Engineer: A helical glutamine sits amid this site, hydrogen-bonded to the backbone of two antibody loops. The target is a glutathione transferase from Rhabditida, possibly just one domain.

Target: MPSYQLIYWDARALAEVSRQLFVLSETPFEDIRITRDQWLKKYKEDSPLGKIPILIIDGKKLAQSHAIARYLARKFG

Starting Fv: VH: QVQLQQPGAELVRPGASVKLSCKASGYISDASLANWFKQRPDQGLEWIGRIFMFFDLAHYNQKFKDKAILTVDRSSSTAYMQLSSLTSEDSAVYYCTRLRLFVPGGEITEYWGQGTSVTVSS VL: DVVMTQTPLSLPVSLGDQASISCRSSQTFSKSYLGVFAHWYLQKPGQSPKLLIYKASNRDSGVPDRFSGSGSGTDFTLKISRVEAEDLGVYFCSQLSLRSYTFGGGTKLEIK

Structure prediction before any mutation:
């Protein structure tokens, strides 16, 4: 089983569909909800496109909310 | 309050197709999922499939894979189901729903349409 | 596919009685994923189903506290502490997952 980390705000918005997909597929994941301070100090510099959400799969990063959600829907569907 | 509007009845001939609509009358997030069910008096509720309003991608019950096609129009908040090659076995009430599952708490918000009665008659 | 098996199929009661409805799932889920199944619905005559209980034991908004759900693993129970006339109808248990949304066969709660 791959490790999954989904990184976004503590908000539903662009991560909501992806979070639903993890729960509906019963796939364990880390639901990492960051603050703006954590984003600026830690996550933004290391992000693929300077934006969240980010999905990390066994250390490899996937960006953009539509791409993440579509990837999960196909992988778990 | 949110309501899902479905046509009340459809009378169709064997072999024809029908396209059923399900329109939300109030705000429902694009993160919601539209589900479709078939209910016959002697068989309870059967899930036909689900479509994500957000990116127009559907998952089907295998039984209905060659019977139903699910689509959405996000601009009008409308889900559609087309049923093809109709037979008397397709006569039923068809419900649509809109569902959100909230994470991490697992709370569900779900709206049900009143159903469309489809009658397939020679 | 997950099969949800309900008992009884018919439950005759007098108003004010306690009622108990059982549901068994063909698949075991861990406690952390109960949020995707073990839901209960009521369908009154001429109406669509209405969610009562989600995640085995959580009442939906506006559902009276005389309704309670319990269970884990494969076995789930809905109880009504004192049946009222508005509670009559067909009760369904269900499970929700990415690939399925399955309902039990239903239990008709009716006046004996």
């Amino acid at each position: 089983m791959p490790s999954y980390q989904l990184i976004y705000w503590d908000a539903r918005a662009l991560a909501e569909v992806s979070r639903q997909l993890f729960v509906l597929s019963e796939t364990p994941f880390e639901d990492i909800r960051i603050t703006r301070d954590q984003w600026l100090k830690k996550y933004k510099e290391d992000s693929p496109l300077g934006k969240i959400p980010i999905l990390i799969i066994d250390g490899k990063k996937l960006a953009q909310s539509h791409a993440i959600a579509r990837y999960l829907a196909r992988k778990f569907g | 309050q949110v309501q899902l509007q479905q046509p009340g009845a459809e009378l169709v001939r064997p072999g024809a197709s029908v396209k059923l609509s399900c329109k939300a009358s109030g705000y429902i997030s694009d993160a919601s999922l539209a589900n479709w069910f078939k209910q016959r008096p002697d068989q309870g509720l059967e899930w036909i499939g689900r479509i994500f309003m957000f990116f127009d991608l559907a998952h089907y019950n295998q039984k209905f894979k060659d019977k139903a096609i699910l689509t959405v129009d996000r601009s009008s908040s409308t889900a559609y189901m087309q049923l093809s090659s109709l037979t008397s076995e397709d006569s039923a009430v068809y419900y649509c729903t809109r569902l959100r599952l909230f994470v991490p708490g697992g709370e569900i918000t779900e709206y049900w349409g009143q159903g469309t009665s489809v009658t397939v008659s020679s | 596919d997950v099969v949800m098996t309900q008992t009884p199929l018919s439950l005759p009661v007098s108003l004010g009685d306690q009622a108990s409805i059982s549901c068994r799932s063909s698949q075991t889920f861990s406690k952390s994923y109960l949020g995707v199944f073990a839901h209960w619905y009521l369908q009154k005559p001429g109406q669509s189903p209405k969610l009562l209980i989600y995640k085995a034991s959580n009442r939906d908004s506006g559902v009276p506290d005389r309704f309670s759900g319990s269970g884990s693993g494969t076995d789930f129970t809905l109880k009504i502490s004192r049946v009222e006339a508005e509670d009559l109808g067909v009760y369904f248990c269900s499970q929700l997952s990415l690939r399925s949304y399955t309902f039990g066969g239903g239990t008709k709660l009716e006046i004996k």

Analyst: Every structure and outcome here is computed, with no binding measurements behind it. Numbering runs sequentially along each chain. Antibody residues are marked heavy or light, and the rest, like that glutamine, Q20, are the target's.

Engineer: The first step changes heavy A to S at position 31 and H to F at 59. The alanine touches E16 and bonds to Q20; the histidine bonds to the A73 backbone and touches G77.

Analyst: Predicted binding is improved, so this becomes the parent, the design to beat. Heavy S31 adds a hydrogen bond to R12, while heavy F59 covers L21, A73 and G77. Either could explain the gain.

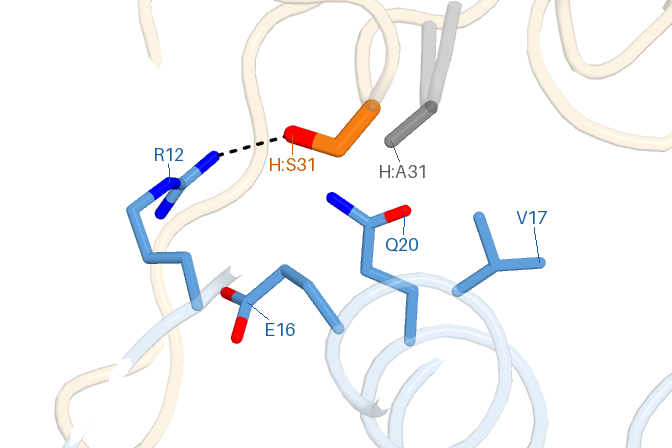
Heavy A to S at position 31 near R12, E16 and Q20, with the old side chain gray, the new orange and the target blue. Dashes in these pictures mark polar contacts in a single prediction; the text goes by what most predictions agree on, which may be fewer bonds.

Engineer: What about light Y to F at position 33, L to F at 98 and R to K at 99? The originals touch, respectively, V23; L21, L24, S25 and F76; and G77.

Analyst: The combination is predicted to be severely damaging. Light F33 shifts to T27, P28 and F29, light F98 adds A73 and G77, and light K99 only grazes the target. The contacts single out no culprit.

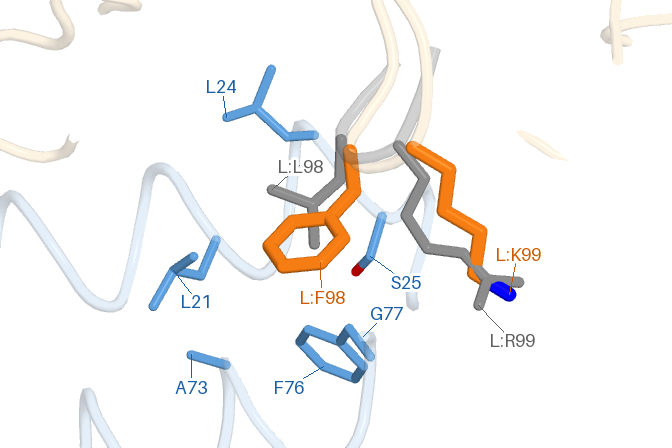
Light L to F at position 98 and R to K at 99, beside L21, L24, F76 and G77.

Engineer: Take heavy F to T at position 55 and F to Y at 59. The first ring touches V17, S65, H66 and A69, the second L21, A73 and G77.

Analyst: Predicted binding is reduced. Heavy T55 reaches only A69 and R70, and heavy Y59 trades L21 for a bond to the A73 backbone. Lost nonpolar contact at either position may be responsible.

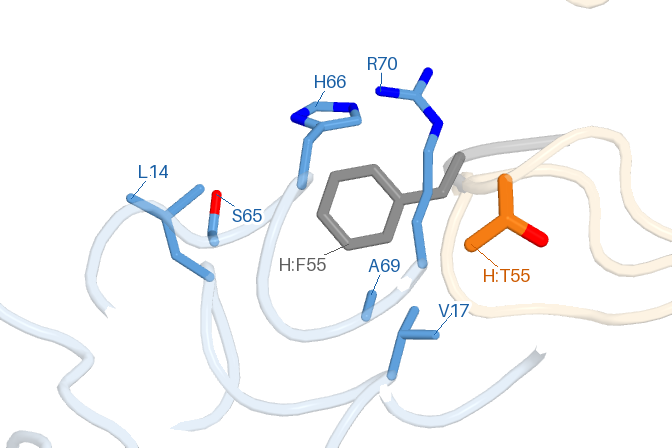
Heavy F to T at position 55, with V17, H66, A69 and R70.

Engineer: And light L to Y at position 34, where leucine touches V23?

Analyst: This replacement is predicted to be advantageous and is carried forward. Tyrosine keeps V23, adds E26, T27 and F29, and bonds to the backbone of the last two. A ring with a polar tip probably suits nonpolar surface bordered by exposed backbone.

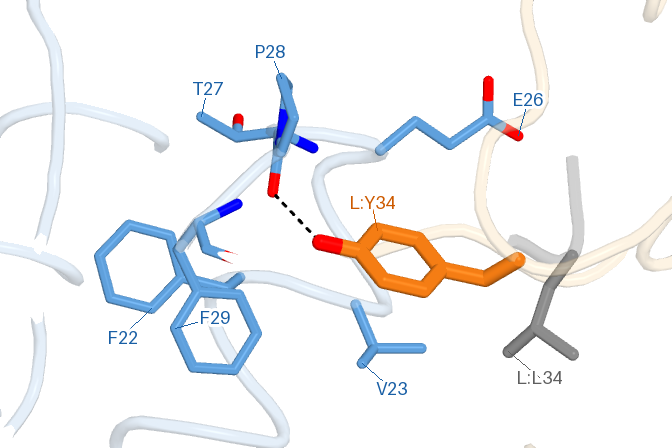
Light L to Y at position 34 near V23, E26, T27 and F29, with the old binder laid onto the new pose.

Engineer: Suppose heavy F to E at position 54, which touches L14 and V17, accompanies light L to F at 98, which touches L21, L24, S25 and F76.

Analyst: Predicted binding is reduced. Heavy E54 scarcely reaches the target, while light F98 adds G77. A charge plausibly suits that greasy patch poorly, but light F98 now appears in two setbacks and may share the blame.

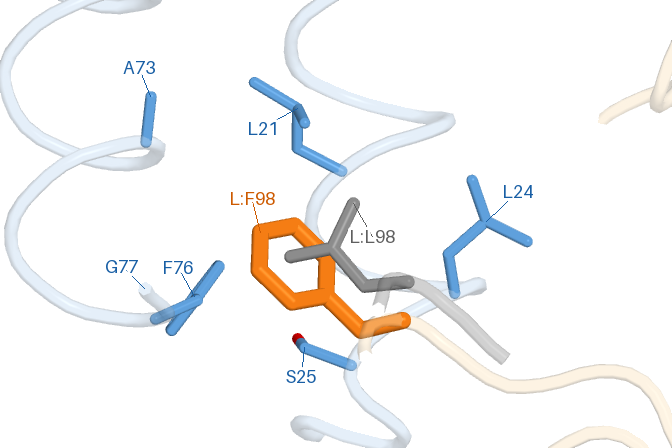
Light L to F at position 98, among L21, L24, S25, F76 and G77.

Engineer: How does heavy V to I at position 103 fare? Valine lies against R19, Q20 and V23.

Analyst: It is predicted to be tolerated, and the parent stays. Isoleucine exchanges Q20 for contact and a backbone bond with E16, apparently an even trade.

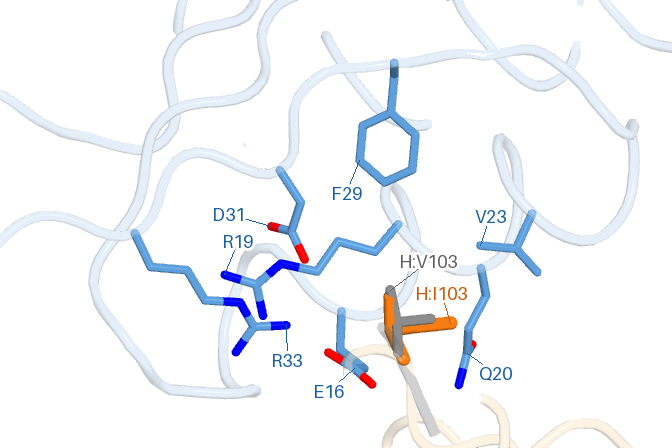
Heavy V to I at position 103, near E16, R19, Q20 and V23.

Engineer: Then heavy S to Q at position 31? Serine touches E16, and its backbone bonds to Q20.

Analyst: Predicted binding is essentially unchanged, so serine remains. Glutamine keeps both contacts and bonds to the A13 backbone, perhaps at a cost in ordering its longer side chain.

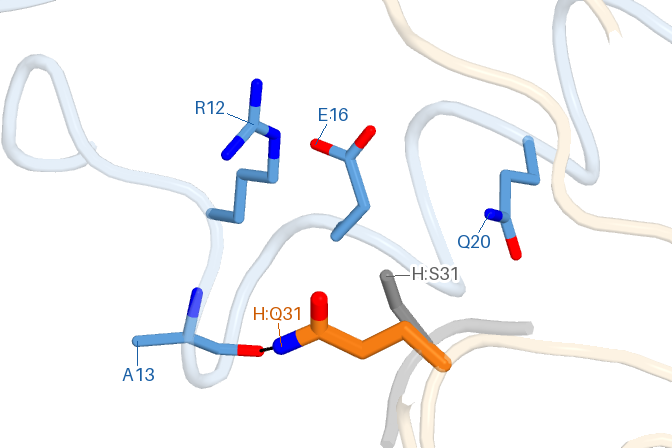
Heavy S to Q at position 31, with A13, E16 and Q20.

Engineer: Consider heavy F to Y at position 59 alone, where the ring rests on L21 and A73.

Analyst: That is predicted to be damaging. Tyrosine bonds to the A73 backbone but loses the ring's packing. The starting histidine makes a similar bond, suggesting that nonpolar cover matters more here.

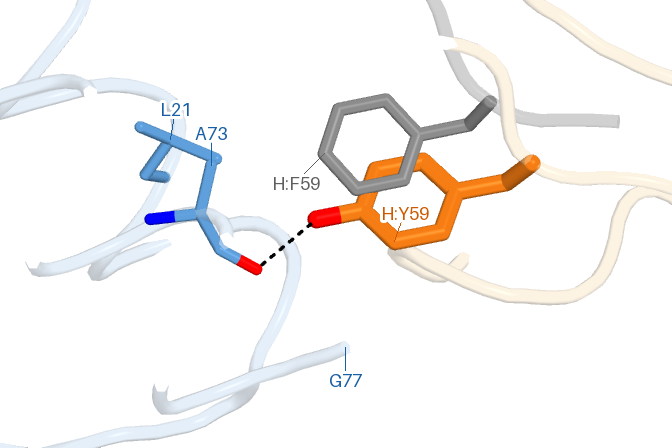
Heavy F to Y at position 59, facing L21, A73 and G77.

Engineer: What of heavy L to F at position 57, which touches A69?

Analyst: Predicted binding is improved, giving a new parent. The ring moves along the helix to A73 and R74, and heavy F54 gains a backbone bond to H66. A flat ring likely fits well over a small alanine and an arginine's stem.

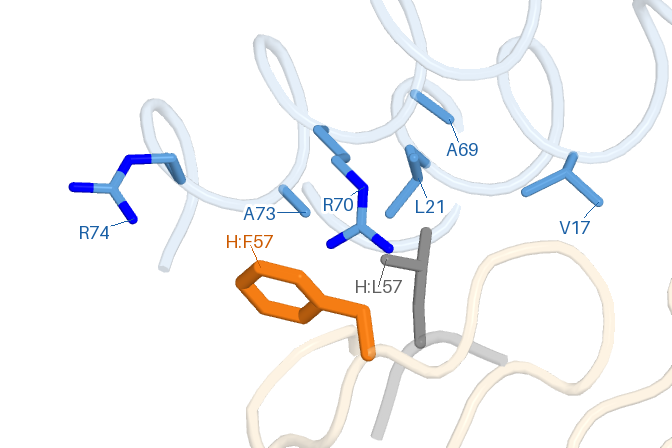
Heavy L to F at position 57, along A69, A73 and R74.

Engineer: Next is heavy F to W at position 54, which contacts L14, V17, S65 and H66.

Analyst: Tryptophan is predicted to be tolerated, without displacing the parent. It keeps those contacts and adds A69, while heavy F55 loses L21. There seems to be room for bulk but little reward.

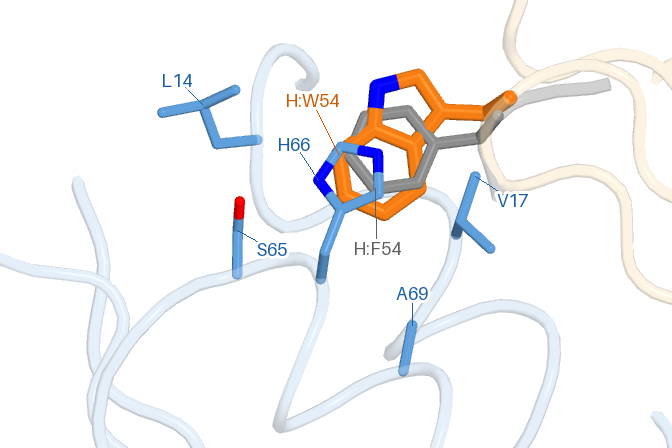
Heavy F to W at position 54, with L14, V17, S65, H66 and A69.

Engineer: Now combine heavy F to I at position 55, heavy V to I at 103 and light K to R at 31. The phenylalanine spans V17, L21, H66, A69, R70 and A73, the valine touches R19, Q20 and V23, and the lysine brushes E26.

Analyst: Predicted binding is about unchanged, and none is kept. Heavy I55 retains H66, A69 and R70, heavy I103 adds packing on E16, and light R31 stays peripheral. Neighbors may compensate, as heavy F54 picks up A69 and heavy F59 regains L21.

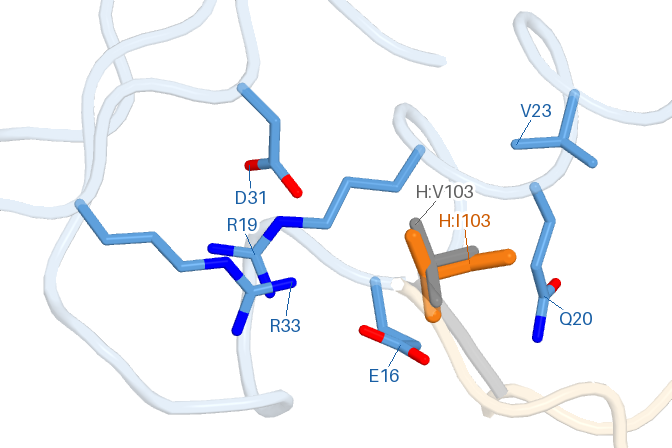
Heavy V to I at position 103, among E16, R19, Q20, V23 and R33.

Engineer: Another step makes heavy F to Y at position 54, F to L at 59 and L to W at 101. These touch, respectively, L14, V17, S65 and H66; A73 and G77; and Q20, V23 and L24.

Analyst: Predicted binding is sharply reduced. Heavy Y54 bonds to S65 and H66 but leaves L14, heavy L59 keeps only G77, and heavy W101 keeps only V23, losing the backbone bond to Q20. Any of these losses could contribute.

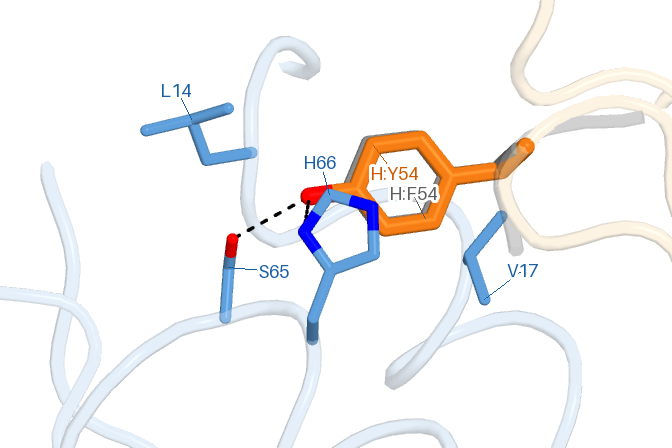
Heavy F to Y at position 54, beside L14, V17, S65 and H66.

Engineer: What about just heavy F to I at position 55 and V to I at 103? The ring still reaches from V17 to A73, and the valine lies on R19, Q20 and V23.

Analyst: The pair is predicted to be tolerated, leaving the parent in place. Heavy I55 again covers less, with neighbors filling in, and heavy I103 adds E16. The arginine at light 31 apparently makes little difference.

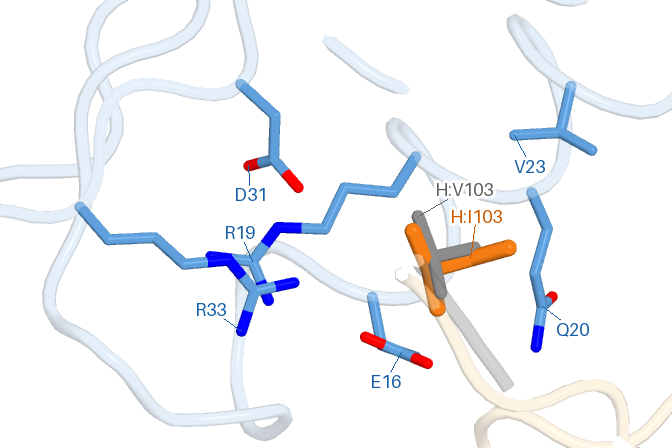
Heavy V to I at position 103, against E16, R19, Q20 and V23.

Engineer: Take heavy F to L at position 52, heavy F to P at 54 and light Y to I at 34. The rings touch, respectively, V17 and L21; L14, V17, S65 and H66; and V23, E26, T27 and F29.

Analyst: This is predicted to be very damaging. Packing shrinks to L21 for heavy L52, V17 for heavy P54 and V23 for light I34, which also loses its bonds to T27 and F29. The smaller residues probably leave too much surface uncovered, though their shares are unknown.

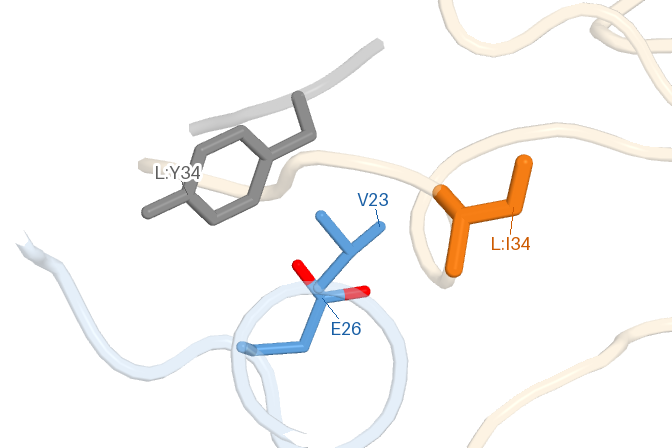
Light Y to I at position 34 near V23 and E26, with the old binder laid onto the new pose.

Engineer: And heavy M to P at position 53, with F to I at 55 and V to I at 103? Methionine has no steady contact; the others touch the same patches as before.

Analyst: Predicted binding is improved, and all three are kept. Heavy I55 holds H66, A69 and R70, heavy I103 bonds through its backbone to E16 and R19, and heavy P104 gains a bond to R12. Since the isoleucines alone are neutral, proline appears to make the difference. It has no steady contact either, so it may act by shaping its loop.

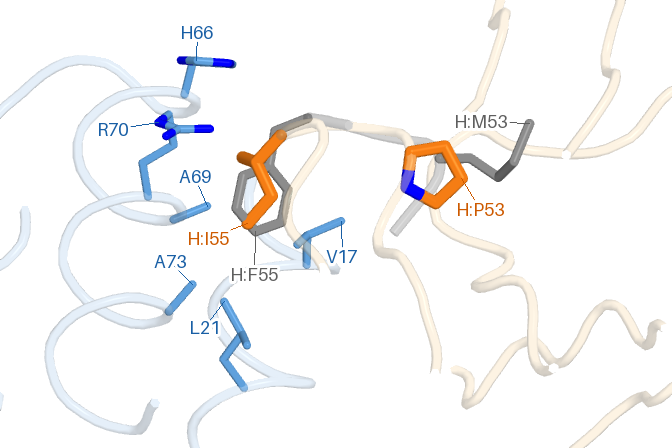
Heavy F to I at position 55 and M to P at 53, with V17, H66, A69 and R70.

Engineer: Which design is best overall, and what does this target want?

Analyst: That last one, with a confidently modelled interface and predicted binding greatly improved over the start: VH: QVQLQQPGAELVRPGASVKLSCKASGYISDSSLANWFKQRPDQGLEWIGRIFPFIDFAFYNQKFKDKAILTVDRSSSTAYMQLSSLTSEDSAVYYCTRLRLFIPGGEITEYWGQGTSVTVSS VL: DVVMTQTPLSLPVSLGDQASISCRSSQTFSKSYYGVFAHWYLQKPGQSPKLLIYKASNRDSGVPDRFSGSGSGTDFTLKISRVEAEDLGVYFCSQLSLRSYTFGGGTKLEIK

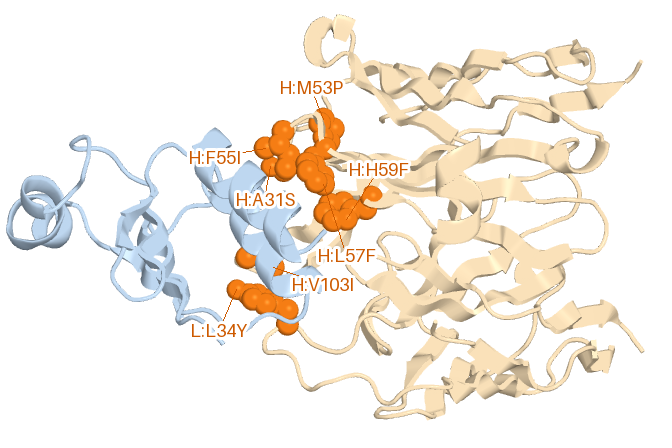
The final complex, target pale blue and binder pale orange, with side chains that differ from the start as orange spheres.

The predictions favor nonpolar cover across the helices: phenylalanines at heavy 52, 54, 57 and 59 over V17, L21, H66, A69, A73 and R74, with isoleucine at 55 and proline at 53. Leucines at heavy 101 and light 98 meet L24. Serine at heavy 31 suits polar E16, and backbone at heavy 31 and 101 holds Q20. Tyrosine is favored at light 34 against V23, although its final hydrogen bond goes to R33.

They disfavor tyrosine at heavy 59. With less certainty, since these replacements come in groups, they also argue against charge or proline at heavy 54, threonine at heavy 55, removing the interface rings together, and enlarging the leucines at heavy 101 or light 98.